Interviewer: The target is a DUF4160 domain-containing protein from Pseudomonadota: MPTIVKLGNIAIRMFANDHNPPHFHIVSGKQQMSVLLSDFSPLVGSMNRKSLAIALEWAAQNKGRLNDEWQRLNP

The starting antibody Fv, numbered sequentially along each chain, is: VH: QVQLVQSGAEMKKPGASVKVSCKASGYDLFFFIIHWVRQAPGQGLEWMGWIYIIIGLENYAQKFQDWVTMTRDTSINTAYMELRLRSDDTAVYYCARRKYYGGSRVLADWGQGTLVTVSS VL: DIQMTQSPSFLSASVGDRVTITCRASQGIGKNLAWYQQKPGKAPKLLIYAASSLGRGVPSRFGGSGSGTEFTLTISSLQPEDFATYYCQQNIGEILTFGPGTKVEIK

Co-folded model of the target and the binder:
């Protein structure tokens, strides 16, 4: 599972050959949450407030990069 | 059950602003995406936009882009919609919580609505 | 923007009748369609999501079908409490669009 970026102890990751709709994973320690790429809706899992805010602020500024990675990993 | 309780009815003049509140109870608003929807008397539902509470990310219907501001105050578990009123903005204004069910974005929980009456 | 239409605009039916309401999208939306019921003076209530799945607590007399651009809401046996306006709503993207509504009157 490729790591797209590390933000301190937070990783944003994306699976290859994954199911639609486009989504990514936020990982912080033992916590993991999958998030819809289009509007960042939480899908599965849990995340503490601070880590979630950091990850989603990065994702909002880097949505184009995340879309490109989804297309590359899930053609 | 999430309950969304909105502020009371308001009577305003054209050119005034109104700020409608939407307070969540029994659940932390921080994790919500809140939509605002209005309904003029005798008319259909009109989607205005949404705010993702965590990061303050906003998305407005094009019609409302310059007239509506959506904000939040997580310390009191409350979302807000502020509108600079025109004479034809009399409507009931609803807040609604978006949920993601079966791959679909739905407005699952609705506030009771806030009547805003604009009279000259 | 995706435009939504509904037909009929209103209908009158007797208790026990089968009622069908049609919703049409201006472009394909897959199964990304919801139906809402609104009774006079009340907030809308979710009935159907993902075109055909019943919302929580929704009676089984309600059913949804369709995909792409054409969708139906069916009430298999109309009850007095079903007097309401019904709205479809596309939700394929970040921007939501409601249909104009169908008002159902009980004869």
């Amino acid at each position: 599972m490729p790591t797209i970026v590390k933000l301190g102890n937070i990783a944003i990751r994306m699976f290859a050959n994954d199911h639609n709709p486009p989504h990514f994973h936020i990982v912080s320690g033992k916590q993991q949450m999958s998030v819809l790429l289009s509007d960042f809706s939480p899908l599965v899992g849990s995340m503490n407030r601070k880590s979630l805010a950091i990850a989603l602020e990065w994702a909002a500024q880097n949505k184009g990069r995340l879309n490109d990675e989804w297309q590359r990993l899930n053609p | 059950q999430v309950q969304l309780v909105q502020s009371g009815a308001e009577m305003k003049k054209p050119g005034a602003s109104v700020k409608v509140s939407c307070k969540a109870s029994g659940y932390d608003l921080f994790f919500f995406i809140i939509h605002w929807v209005r309904q003029a008397p005798g008319q259909g539902l009109e989607w205005m936009g949404w705010i993702y509470i965590i990061i303050g990310l906003e998305n407005y219907a094009q019609k409302f882009q310059d007239w509506v501001t959506m904000t939040r105050d997580t310390s009191i578990n409350t979302a807000y919609m502020e509108l600079r009123l025109r004479s034809d903005d009399t409507a009931v204004y609803y807040c609604a919580r978006r949920k993601y069910y079966g791959g679909s974005r739905v407005l699952a929980d609705w506030g009771q609505g806030t009547l805003v009456t604009v009279s000259s | 923007d995706i435009q939504m239409t509904q037909s009929p605009s209103f209908l009158s039916a007797s208790v026990g009748d089968r009622v069908t309401i049609t919703c049409r999208a201006s472009q394909g939306i897959g199964k990304n369609l919801a139906w809402y019921q609104q009774k006079p003076g009340k907030a809308p209530k979710l009935l159907i999501y993902a075109a055909s799945s019943l919302g929580r607590g929704v009676p089984s007399r309600f059913g949804g079908s369709g995909s792409g651009t054409e969708f139906t809401l069916t009430i298999s046996s109309l009850q007095p409490e079903d007097f309401a306006t019904y709205y479809c709503q596309q939700n394929i993207g970040e921007i939501l669009t409601f249909g104009p509504g169908t008002k159902v009157e009980i004869k």

Designer: Every structure and outcome here comes from computer prediction, and none from measurement.

Interviewer: What happens in the first round, with heavy F31Y/Y52Q?

Designer: It ranks far better and becomes the current lead. Like the phenylalanine before it, heavy Tyr31 rests on target Leu52, but it trades contact with Arg49 for a hydrogen bond to the Met47 backbone, plausibly through its hydroxyl. Heavy Gln52 only grazes the target's Phe40 and Leu56, which tyrosine lay against. Neither swap can take sole credit.

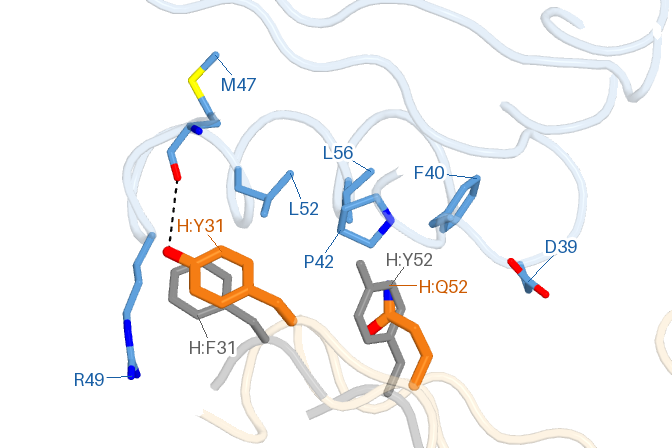
Heavy F31Y/Y52Q near target Phe40, Met47 and Leu52, with old side chains gray, new ones orange and target residues blue. These views use one predicted model apiece and draw its polar contacts as dashes; only those that persist from model to model count as bonds in the text.

Interviewer: And heavy Y31F/I55K/R98E?

Designer: A large predicted loss, with no reliable placement on the target. The swaps remove heavy Tyr31's hydroxyl, put a charge where heavy Ile55 met target Phe40 and Leu56, and make acidic the residue that paired with target Asp39. Any of these could contribute.

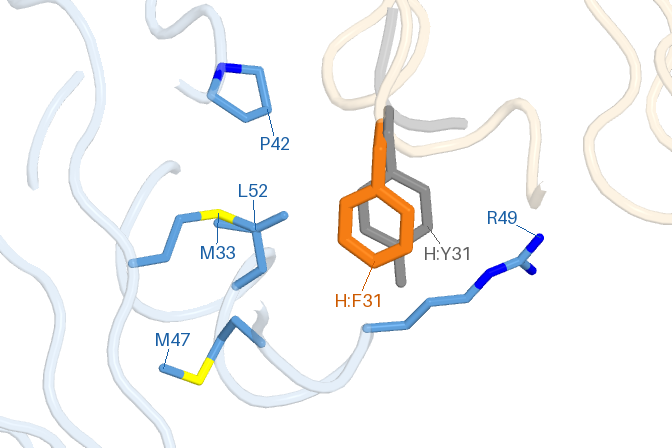
Heavy Y31F with target Met47, Arg49 and Leu52.

Interviewer: What about heavy Y31N/I33E?

Designer: Computed binding goes down sharply, and again the complex is too uncertain to read. Heavy Ile33 sat against target Asp39, so glutamate may be repelled, while asparagine at heavy 31 lacks tyrosine's ring and reach.

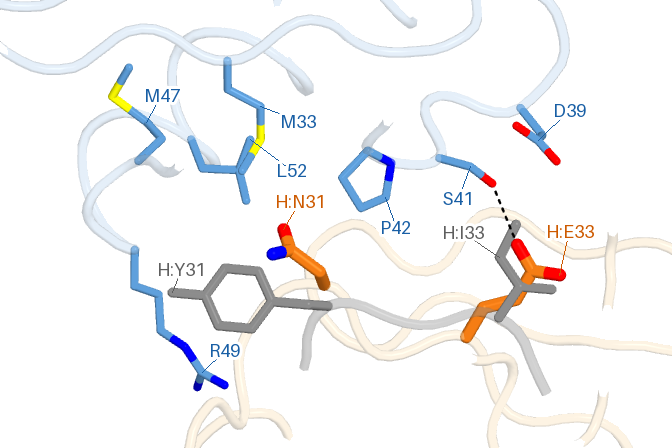
Heavy Y31N/I33E with target Asp39, Met47 and Leu52.

Interviewer: How does heavy Y100K fare?

Designer: It ranks worse. This CDR-H3 tyrosine lay against the target's Leu36, Ser41 and Leu43, whereas lysine only brushes the leucines. Heavy Tyr31 also loses its bond to target Met47. A charged tip probably suits this greasy patch poorly.

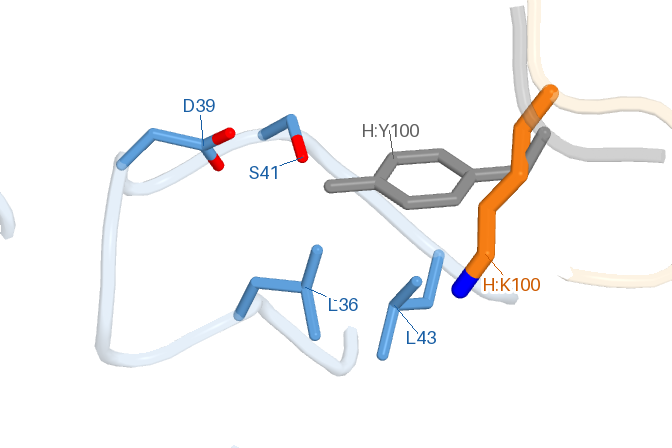
Heavy Y100K with target Leu36, Ser41 and Leu43.

Interviewer: What does heavy I34M do?

Designer: It is predicted to be helpful, and joins the current lead. Neither side chain keeps contact with the target. Heavy Ile54 picks up target Ala53, so the effect may be indirect, through how the loops sit.

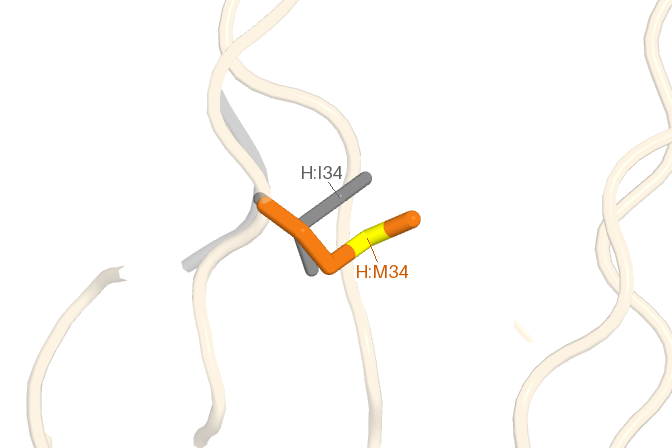
Heavy I34M, with no target residue close enough to draw.

Interviewer: Next is heavy I33N/I54A/R105L.

Designer: A predicted gain, and all three carry forward. Heavy Asn33 hydrogen-bonds to the side chain and backbone of target Asp39, which isoleucine simply leaned on. Heavy Leu105 gives up arginine's bonds to target Ser38 and Asp39 for nonpolar contact with Leu36. Heavy Ala54 largely lets go of the target helix around Leu52, while heavy Phe30 reaches that leucine and heavy Phe32 reaches target Pro42. The smaller residue may let CDR-H1 settle closer, though no swap is isolated.

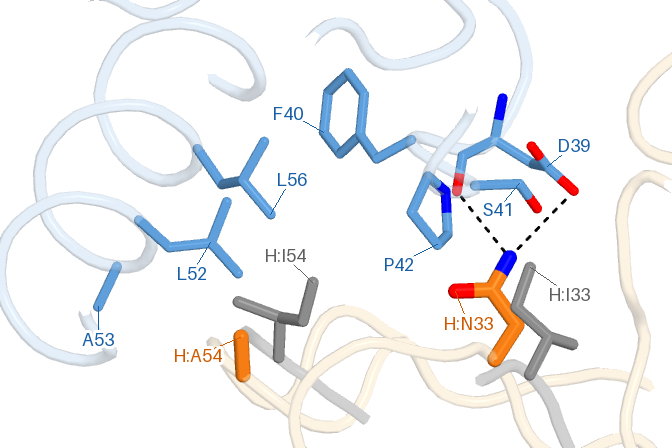
Heavy I54A/I33N with target Asp39, Leu52, Ala53 and Leu56.

Interviewer: And heavy F30Y/F32L?

Designer: The pair is predicted to diminish binding. Heavy Tyr30 keeps its hold on target Arg49 and Leu52 and adds a bond to the Arg49 backbone, but heavy Leu32 loses target Pro42. Aromatic rings fit well against proline, so that loss may outweigh the added bond.

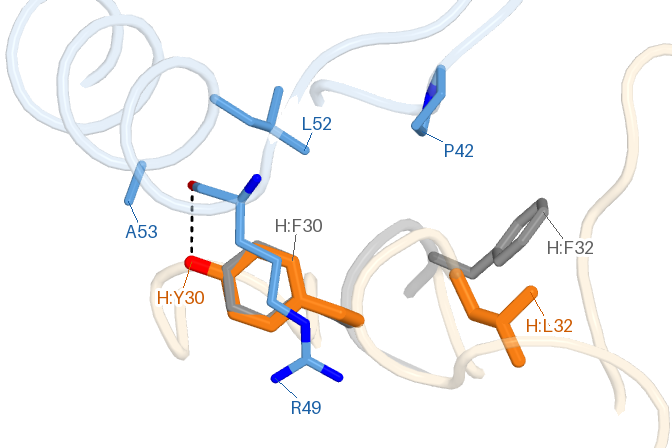
Heavy F30Y/F32L with target Pro42, Arg49 and Leu52.

Interviewer: What about heavy R98H/Y100L with light E94Q?

Designer: It ranks about level, so the current lead stays. Heavy His98 replaces the salt bridge to target Asp39 with a hydrogen bond. Heavy Leu100 keeps target Leu43 but drops Leu36, and light Gln94 keeps target Ser38 but loses the salt bridge to Lys63. Neither bridge seems essential in this combination.

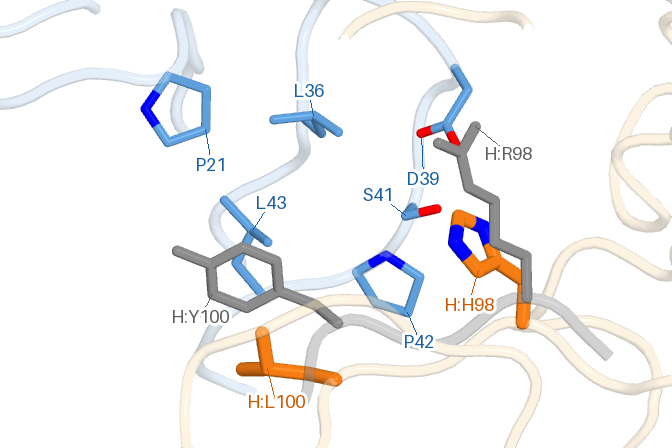
Heavy Y100L/R98H with target Leu36, Asp39 and Leu43.

Interviewer: Then heavy Y31E/N33H with light G93Y?

Designer: Computed binding goes down. Heavy Glu31 still bonds to the target's Met47 backbone but no longer lies against Arg49. Heavy His33 keeps only the backbone bond to target Asp39, and light 93 has no lasting contact either way. The lost ring or the bulkier histidine might be responsible.

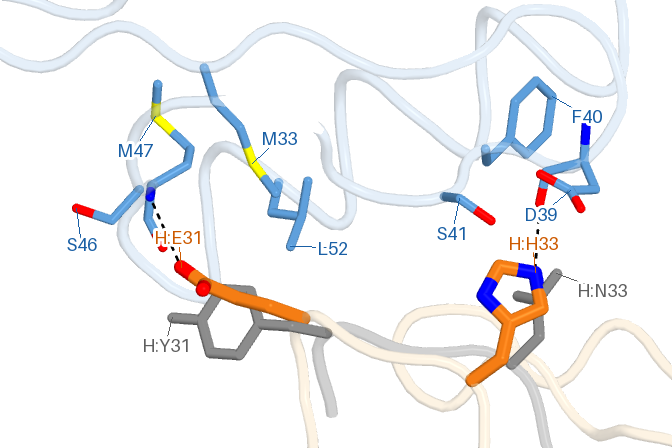
Heavy Y31E/N33H with target Met33, Asp39, Met47 and Leu52.

Interviewer: How about heavy N33L/I55L/L105I?

Designer: It ranks far worse. Heavy Leu33 touches target Asp39 and Ser41 without asparagine's hydrogen bonds, heavy Leu55 exchanges target Ala53 for Phe40, and heavy Ile105 loses target Leu36. Contacts with the target's Pro42 and Lys63 vanish too. Side-chain shape seems to matter, even between leucine and isoleucine.

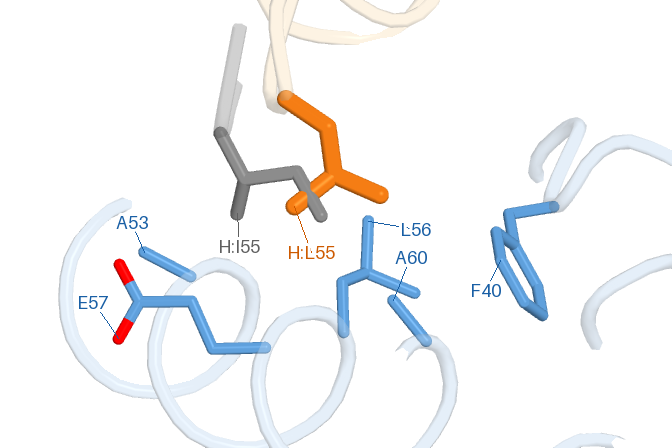
Heavy I55L with target Phe40, Ala53, Leu56 and Glu57.

Interviewer: And heavy D28Y/Y31I/N33L?

Designer: These are predicted to be very harmful. Heavy Tyr28 rests on target Arg49 where aspartate formed a salt bridge. Heavy Ile31 touches target Met33 and Leu52 but cannot make the bond to Met47, and heavy Leu33 again forgoes those to target Asp39. Three polar attachments go together, so the blame cannot be divided.

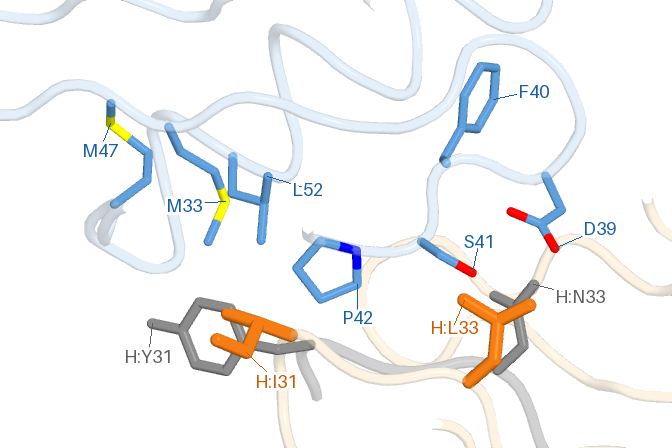
Heavy Y31I/N33L with target Met33, Asp39, Met47 and Leu52.

Interviewer: What comes of heavy E58T?

Designer: It is predicted to be harmless but no help, and isn't kept. Neither residue at this CDR-H2 position holds on to the target.

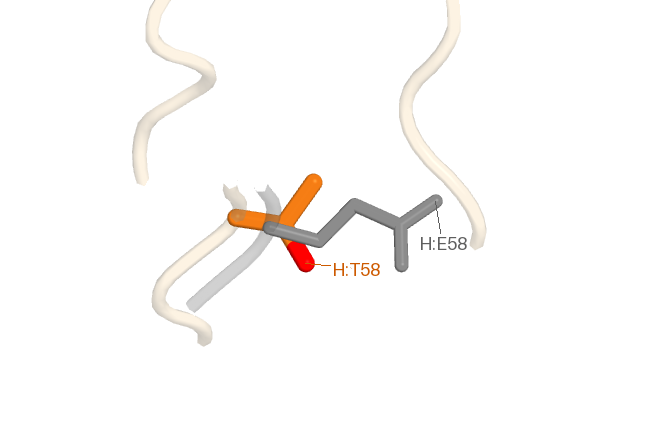
Heavy E58T, with no target residue near enough to show.

Interviewer: And heavy N33V/I53P/R98K?

Designer: That is predicted to boost binding and becomes the current lead. Heavy Lys98 preserves the salt bridge to target Asp39. Heavy Val33 trades hydrogen bonds for contact with target Asp39 and Ser41, just as leucine did, so lost bonds alone cannot explain the leucine results; compactness may matter more. Heavy 53 stays off the target, but proline may shape CDR-H2, since heavy Gln52 and Ile55 both engage target Phe40 again. Heavy Tyr31 also adds a bond to the target's Arg49 backbone. The gain belongs to the set.

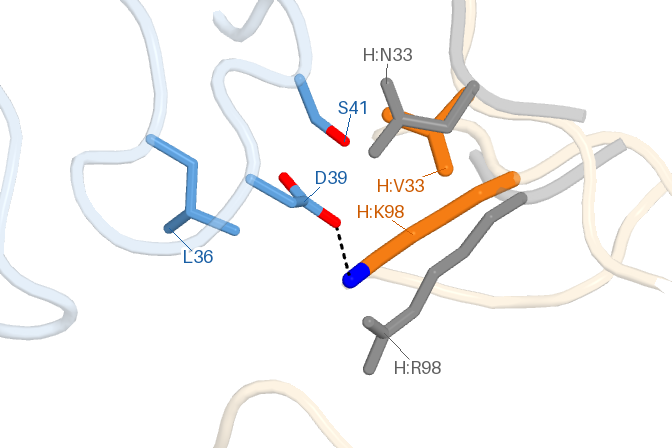
Heavy N33V/R98K with target Leu36, Asp39 and Ser41.

Interviewer: What does heavy F32T do?

Designer: It gives a predicted loss. Threonine loses the contact that phenylalanine made with target Pro42. As a lone swap, it is more direct evidence that the ring is useful.

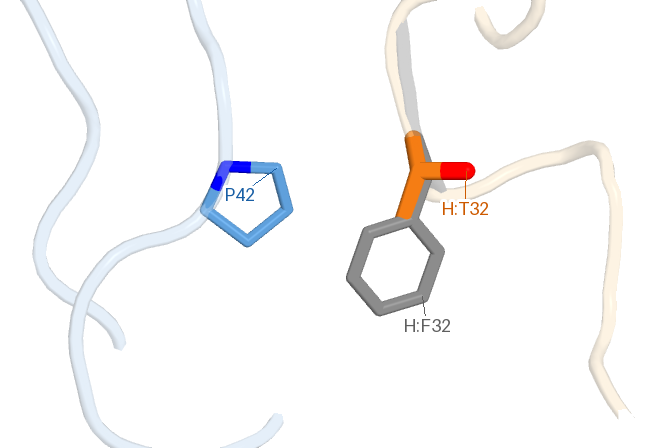
Heavy F32T with target Pro42.

Interviewer: And heavy F30H/K98S/L105G?

Designer: It ranks worse. Heavy His30 bonds to the target's Arg49 backbone but leaves Leu52. Heavy Ser98 loses the salt bridge to target Asp39, and heavy Gly105 has no side chain to cover target Leu36 and Leu43. Each could cost something.

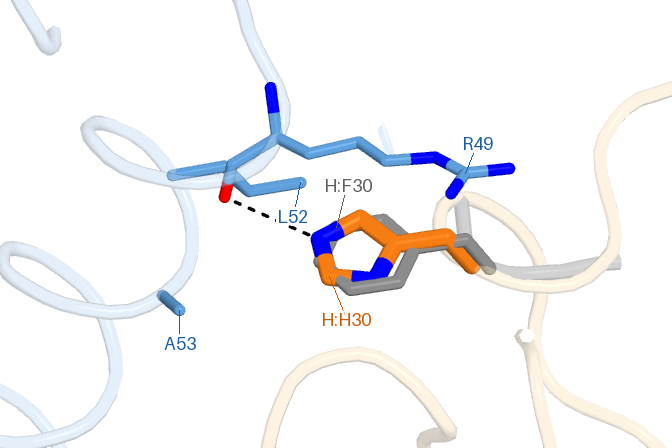
Heavy F30H with target Arg49, Leu52 and Ala53.

Interviewer: Which design comes out best overall?

Designer: The one carrying heavy F31Y/I33V/I34M/Y52Q/I53P/I54A/R98K/R105L, with the light chain unchanged. It ranks far better than the start, and its interface is confidently predicted: VH: QVQLVQSGAEMKKPGASVKVSCKASGYDLFYFVMHWVRQAPGQGLEWMGWIQPAIGLENYAQKFQDWVTMTRDTSINTAYMELRLRSDDTAVYYCARKKYYGGSLVLADWGQGTLVTVSS VL: DIQMTQSPSFLSASVGDRVTITCRASQGIGKNLAWYQQKPGKAPKLLIYAASSLGRGVPSRFGGSGSGTEFTLTISSLQPEDFATYYCQQNIGEILTFGPGTKVEIK

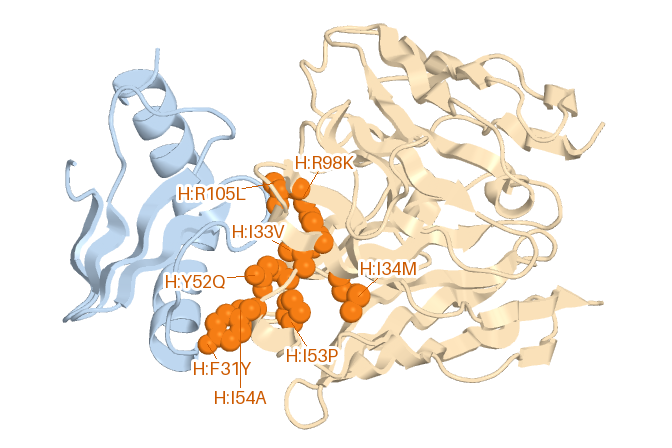
The whole final complex, with the target pale blue, the binder pale orange and side chains that differ from the start as orange spheres.

Interviewer: So what does this target want from a binder?

Designer: The predictions favor aromatic rings in CDR-H1: heavy Phe30 against target Arg49 and Leu52, heavy Tyr31 bonding to the target backbone at Met47 and Arg49, and heavy Phe32 on target Pro42. Heavy Asp28 supplies an opposite charge for Arg49.

Around target Asp39, they favor a compact residue at heavy 33, valine or asparagine, and a salt-bridge or hydrogen-bond partner at heavy 98. Nonpolar side chains at heavy 100 and 105 suit target Leu36 and Leu43, while heavy Ile55 covers target Phe40 and Leu56. Heavy Met34 appears to help indirectly.

Avoid lysine at heavy 100 and losing the ring at heavy 32. With less certainty, because those swaps come in groups, avoid acids facing target Asp39, leucine or histidine at heavy 33, and replacing heavy Tyr31.